# Antibody substitutions against a NIL domain-containing protein

Target, a NIL domain-containing protein from Zeaxanthinibacter (possibly a single domain of it): MKVLAHVKDFSSISDKMKIQRNLSKIMNVRILDSDLHTQALTILCGNEFALEQAIRELDRIGLPATFQVLNGQKRSSERSPQPVI

Starting antibody Fv: VH: EVQLQESGPSLVKPSQTLSLTCSVTGDSITRDYWSWIRKFPGNKLEYMGYISNSGNTYYHPSLKSRISITRDTSKNQHYLQLSSVTTEDTATYYCANLSGDYWGEGTLVTVSA VL: DIVLTQSPATLSVTPGDSVSLSCRASQSVAQLLHWYQQKSHESPRLLIKYATTSLSGIPSRFSGSGSGTDFTLSINSVETEDFGMYFCQQSFSQSYTFGGGTKLEIK

The site comprised a helical face (Glu48, Phe49, Leu51, Glu52, Ile55, Arg56 and Asp59), a strand from Thr66 to Val69, and the loop residues Asn47 and Ala65. The starting light chain lay against the helix and strand, while the heavy chain touched Phe49 and the target's C-terminal stretch.

Antibody residues carry the prefix H: or L: for the heavy or light chain and are numbered sequentially along each chain; target residues have no prefix. All structures and binding outcomes here were predicted by computation, and none was measured. Each round modified the incumbent, the best design up to that point.

## Round 1: L:T53Q

L:Thr53, in CDR-L2, originally rested against Gln73. Modelled in complex with the target, the L:T53Q variant was seemingly a stronger binder, and it became the incumbent.

The glutamine packed against Gln68 and hydrogen-bonded to the backbone of Phe67 and Val69. Its longer side chain probably let the amide reach strand backbone groups that threonine could not.

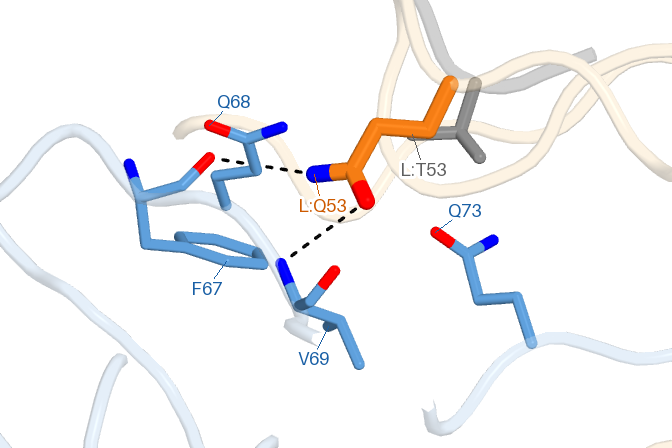
L:T53Q is shown with Phe67, Gln68, Val69 and Gln73, with the old side chain in gray, the new one in orange and target residues in blue. Each close-up shows one of several predicted models, with close polar atoms joined by dashes; only those that persist from model to model count as bonds in the text.

## Round 2: L:F92R

In CDR-L3, L:Phe92 lay against Arg56 and Asp59, and its backbone hydrogen-bonded to Arg56. When L:F92R was introduced into the incumbent, predicted binding weakened, so the substitution was dropped.

Arginine preserved those contacts and added a salt bridge to Asp59, but it also placed a positive charge beside Arg56. That repulsion, perhaps together with the loss of the ring, may have outweighed the salt bridge.

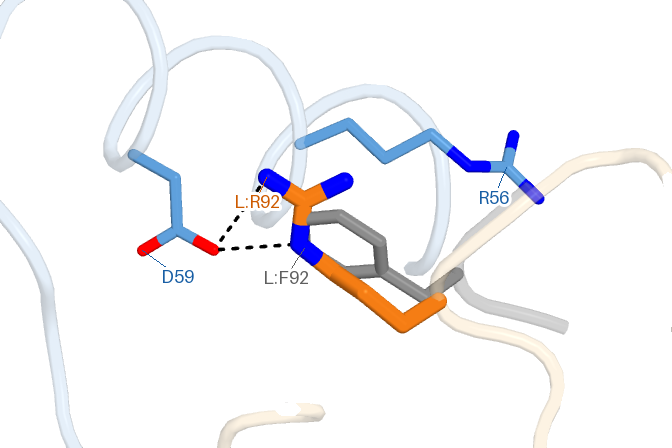
L:F92R is shown beside Arg56 and Asp59.

## Round 3: L:A30V

L:Ala30, in CDR-L1, only grazed Ile55. Given L:A30V, the binder was expected to bind about as well as before, and the incumbent stood.

Valine packed against Ile55 and Asp59. There was apparently room for a slightly larger side chain, but little to gain from filling it.

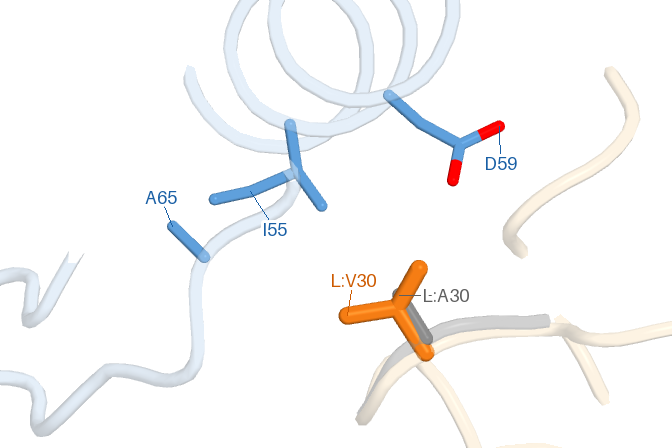
L:A30V is shown with Ile55, Asp59 and Ala65.

## Round 4: L:A30E/L:L55V

This round paired L:Ala30, at the edge of Ile55, with L:Leu55 of CDR-L2, which brushed Gln73. The modelled L:A30E/L:L55V variant appeared to be a far weaker binder and was discarded.

No reliable binding pose emerged. Glutamate may have been repelled by Asp59, which valine had reached from the same position, but the effects of the two substitutions could not be separated.

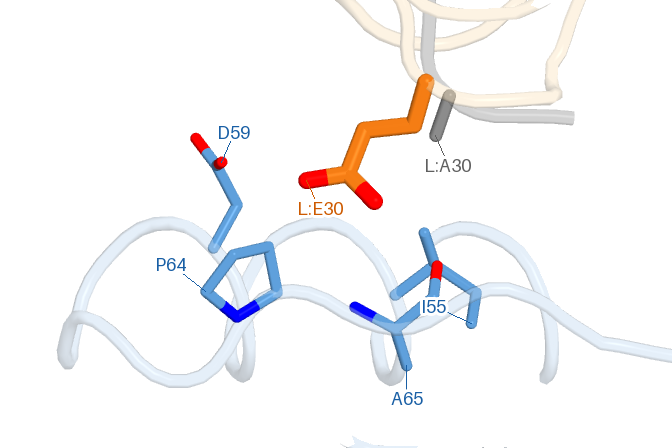
L:A30E is shown with Ile55, Asp59, Pro64 and Ala65.

## Round 5: H:D32P

H:Asp32, in CDR-H1, formed a salt bridge with Arg79 in the C-terminal stretch. Introducing H:D32P weakened the computed binding, and the aspartate was retained.

Proline made no consistent contact with the target, and the pose shifted. Either the lost charge pair or proline's restriction of the loop backbone could have been responsible.

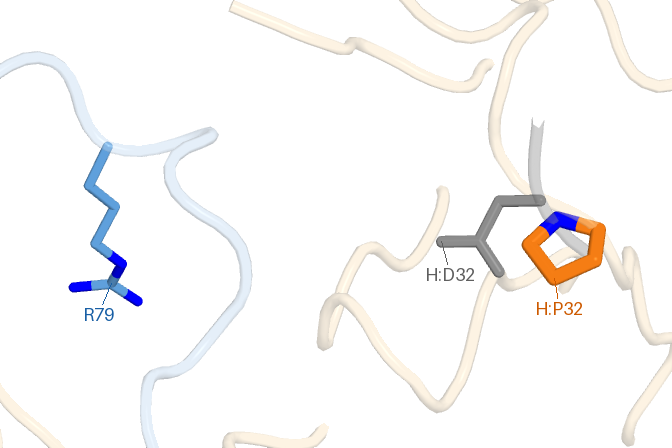
H:D32P is shown with Arg79.

## Round 6: H:Y102L/L:Y50E

H:Tyr102, in CDR-H3, made only glancing contact with Ser76, whereas L:Tyr50, in CDR-L2, packed against Leu51, Phe67, Val69 and Gln73. With H:Y102L/L:Y50E, the binder was predicted to bind far worse, and the pair was rejected.

The variant could not be placed on the target with confidence. L:Y50E was the more natural suspect, since it put a charge where a ring had covered a largely hydrophobic patch, although neither substitution was tested alone.

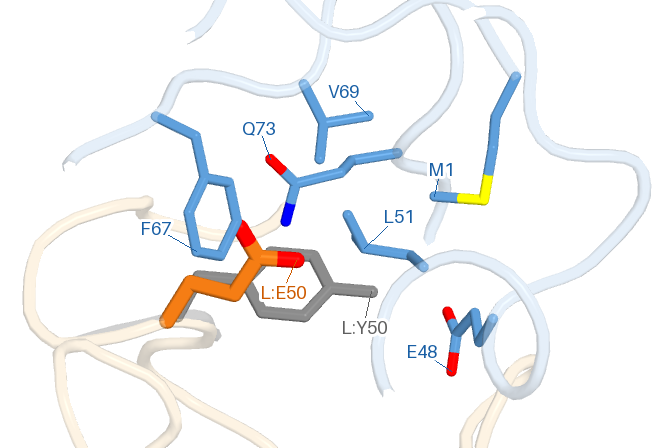
L:Y50E is shown with the variant laid onto the earlier design's pose, near target residues including Glu48, Leu51, Phe67 and Val69.

## Round 7: L:A30V/L:L32W

Both positions lay in CDR-L1: L:Ala30 skimmed Ile55, and L:Leu32 sat against Glu52, Ile55 and Phe67. In the model, L:A30V/L:L32W was seemingly a much weaker binder, so the incumbent remained.

No dependable pose was found. Because L:A30V alone had been neutral, the result pointed to L:L32W, by itself or in combination with the valine. Tryptophan was probably too bulky for the space leucine occupied between helix and strand.

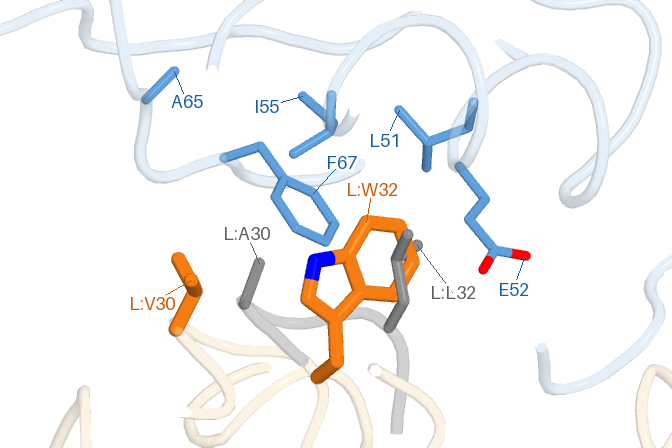
L:A30V/L:L32W is shown with Leu51, Glu52, Ile55, Ala65 and Phe67.

## Round 8: H:Y50M/L:S91H

H:Tyr50, in CDR-H2, packed against Phe49. L:Ser91, in CDR-L3, touched and hydrogen-bonded to Glu52, while its backbone bonded to Arg56. When H:Y50M/L:S91H was introduced, predicted binding improved, and both substitutions were carried forward.

Each new residue kept its predecessor's contacts, and L:Gln53 lost its bond to the Val69 backbone, so the contacts did not explain the gain. Flexible methionine might have fitted Phe49 better, or histidine might have filled more space beside Glu52; neither could be credited individually.

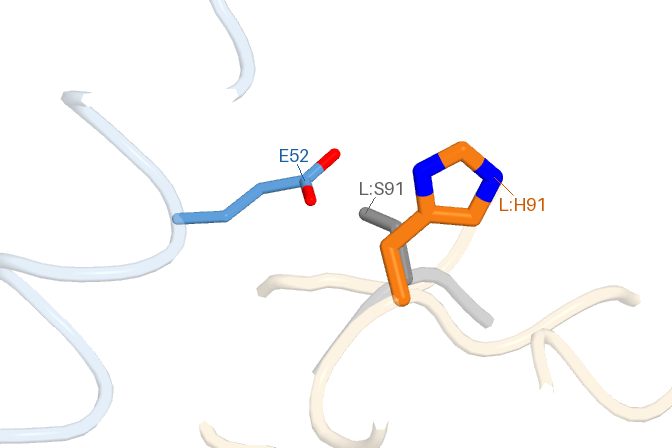
L:S91H is shown beside Glu52.

## Round 9: L:Y96N

L:Tyr96, in CDR-L3, both packed against Glu52 and hydrogen-bonded to it. Given L:Y96N, the binder was expected to bind far worse, and tyrosine stayed.

The antibody adopted a different pose, in which asparagine bonded to Gln68. Although asparagine can also donate hydrogen bonds, it was probably too short to replace tyrosine at Glu52.

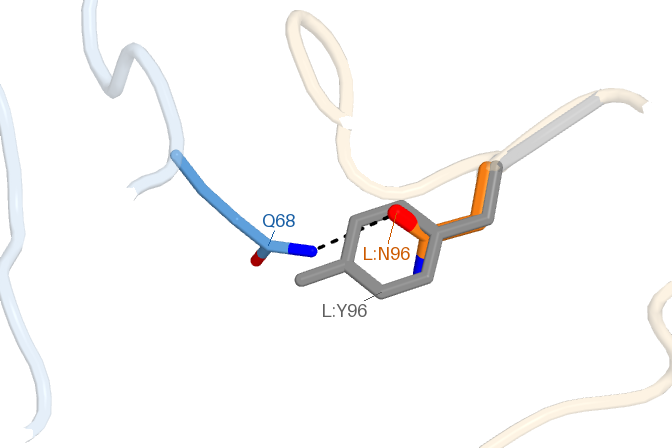
L:Y96N is shown with Gln68, with the old binder laid onto the new pose.

## Round 10: H:S99L

H:Ser99, in CDR-H3, lay against Glu48. The modelled H:S99L variant appeared to be a stronger binder and took over as the incumbent.

Leucine also packed against Glu48, but the pose shifted, bringing H:Leu98 onto that residue and favoring the bond from L:Gln53 to the Phe67 backbone. Meanwhile, L:Lys49 lost its salt bridge to Glu48, and the like-charged H:Asp32 moved close to it. Better packing along the glutamate's nonpolar stem plausibly outweighed these electrostatic costs.

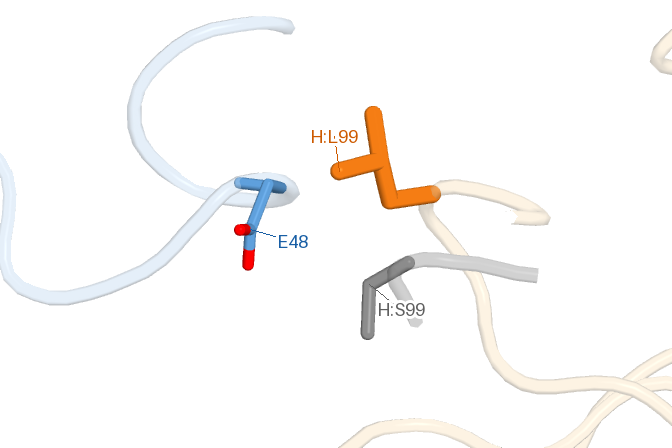
H:S99L is shown beside Glu48.

## Round 11: L:F92A/L:S93W

In CDR-L3, L:Phe92 covered Arg56 and Asp59, while its neighbor L:Ser93 made only slight contact with Arg56. Introducing L:F92A/L:S93W sharply weakened predicted binding, and neither substitution was kept.

The prediction yielded no trustworthy pose. Removing the ring may have cost packing, and tryptophan may have crowded the loop, but the round could not distinguish these explanations.

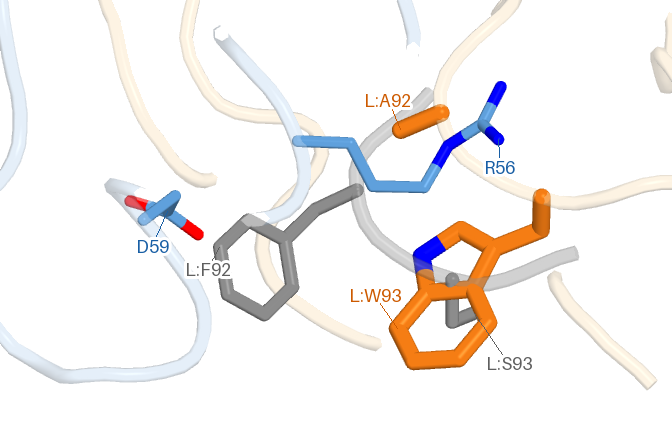
L:F92A/L:S93W is shown with Arg56 and Asp59.

## Round 12: L:F92Y

Here L:Phe92, still against Arg56 and Asp59, received a hydroxyl group. With L:F92Y, the binder was predicted to bind essentially as before, leaving the incumbent in place.

Tyrosine kept the packing and backbone bond and added a hydrogen bond to Asp59. Elsewhere, CDR-H3 gained bonds to Ser76 and Ser77, while those from L:Gln53 to Phe67 and from L:His91 to Arg56 disappeared. Alongside the arginine result, this suggested that an uncharged ring suited the position, with no net benefit from engaging Asp59.

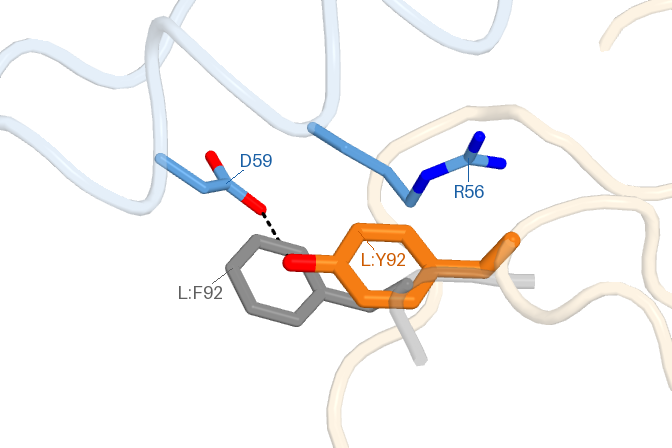
L:F92Y is shown with Arg56 and Asp59.

## Round 13: H:L99I

H:Leu99, packed against Glu48, was exchanged for its isomer. In the modelled complex, H:L99I seemed no different as a binder, and leucine was retained.

Isoleucine likewise packed against Glu48. H:Asn97 gained a bond to Ser76 and H:Asp101 engaged Arg75, while L:Gln53 lost its bond to Phe67. Nonpolar bulk apparently mattered more here than the position of the branch.

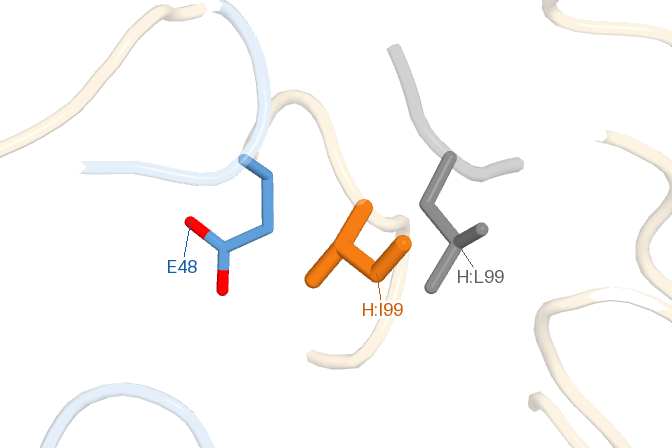
H:L99I is shown beside Glu48.

## Round 14: L:Q31M

L:Gln31, in CDR-L1, packed against Thr66 and Phe67 and hydrogen-bonded to the Phe67 backbone. When L:Q31M was introduced, computed binding became far weaker, so the incumbent was unchanged.

The antibody took up a different pose, with methionine against Leu51, Glu52 and Ile55 on the helix. Methionine resembles glutamine in length but lacks its amide, which suggested that the bond to the strand helped fix the antibody's orientation.

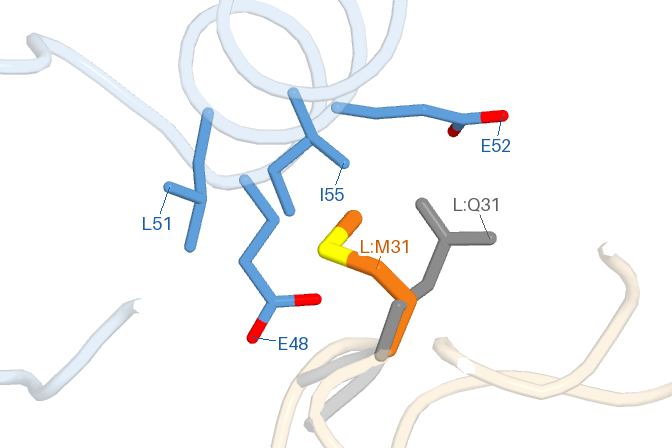
L:Q31M is shown with Glu48, Leu51, Glu52 and Ile55, with the old binder laid onto the new pose.

## Round 15: H:Y33G/L:H91R

H:Tyr33, in CDR-H1, packed against Phe49. L:His91 touched and hydrogen-bonded to Glu52, with its backbone bonded to Arg56. Given H:Y33G/L:H91R, the binder was expected to bind much worse, and the pair was set aside.

The pose shifted, and glycine had no lasting target contact. Arginine formed a salt bridge with Glu52 but lost the backbone bond to Arg56, and H:Asn53 gained a bond to Asn47. Uncovering Phe49 or accommodating the long arginine could each have been costly; neither was examined alone.

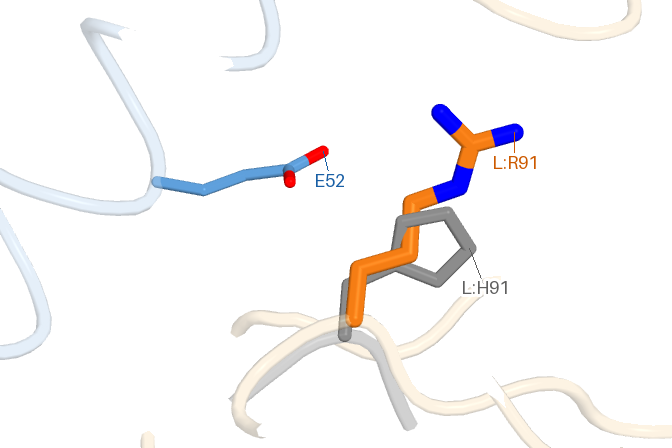
L:H91R is shown beside Glu52.

## The resulting design

The best design was the incumbent from round 10, carrying H:Y50M/H:S99L/L:T53Q/L:S91H. It was predicted to bind far better than the starting antibody, with a confidently modelled interface.

Final sequence: VH: EVQLQESGPSLVKPSQTLSLTCSVTGDSITRDYWSWIRKFPGNKLEYMGMISNSGNTYYHPSLKSRISITRDTSKNQHYLQLSSVTTEDTATYYCANLLGDYWGEGTLVTVSA VL: DIVLTQSPATLSVTPGDSVSLSCRASQSVAQLLHWYQQKSHESPRLLIKYATQSLSGIPSRFSGSGSGTDFTLSINSVETEDFGMYFCQQHFSQSYTFGGGTKLEIK

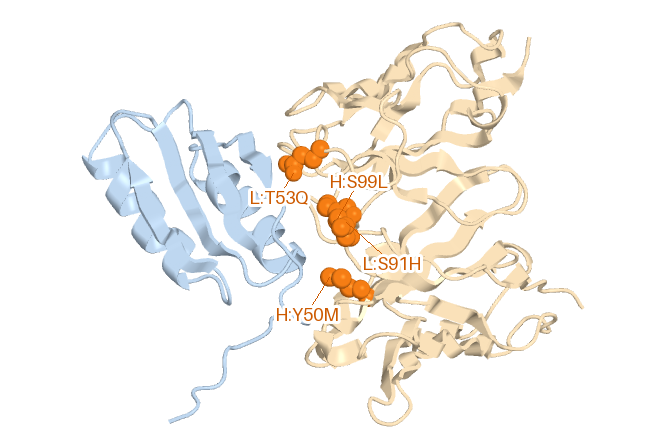
The whole final complex is shown with the target in pale blue, the binder in pale orange and side chains that differ from the start as orange spheres.

## What the predictions favored against this target

Along the strand, the predictions favored glutamine at L:31 and L:53, whose amides could reach the backbone of Phe67 and, from L:53, Val69. Between strand and helix, the favored designs held a moderately sized hydrophobic residue at L:32 and an aromatic ring at L:50, covering Leu51, Ile55 and Phe67 between them.

On the helix, Glu52 was served by hydrogen bonds from L:Tyr96 and L:His91, while Arg56 and Asp59 suited phenylalanine or tyrosine at L:92. Glu48 was best met by leucine or isoleucine at H:99. Phe49 was surrounded by H:Tyr33, H:Met50, H:Tyr58, H:Leu98 and L:Gln94, though their individual contributions remained unresolved.

The predictions argued against removing the amide at L:31, shortening L:96, placing arginine at L:92 or proline at H:32, and probably against tryptophan at L:32. More tentatively, because the evidence came from paired substitutions, they discouraged acidic residues at L:30 and L:50 and the removal of rings at H:33 and L:92. Despite the many charges on this helix, the predictions favored well-fitted packing and neutral hydrogen bonds over new salt bridges.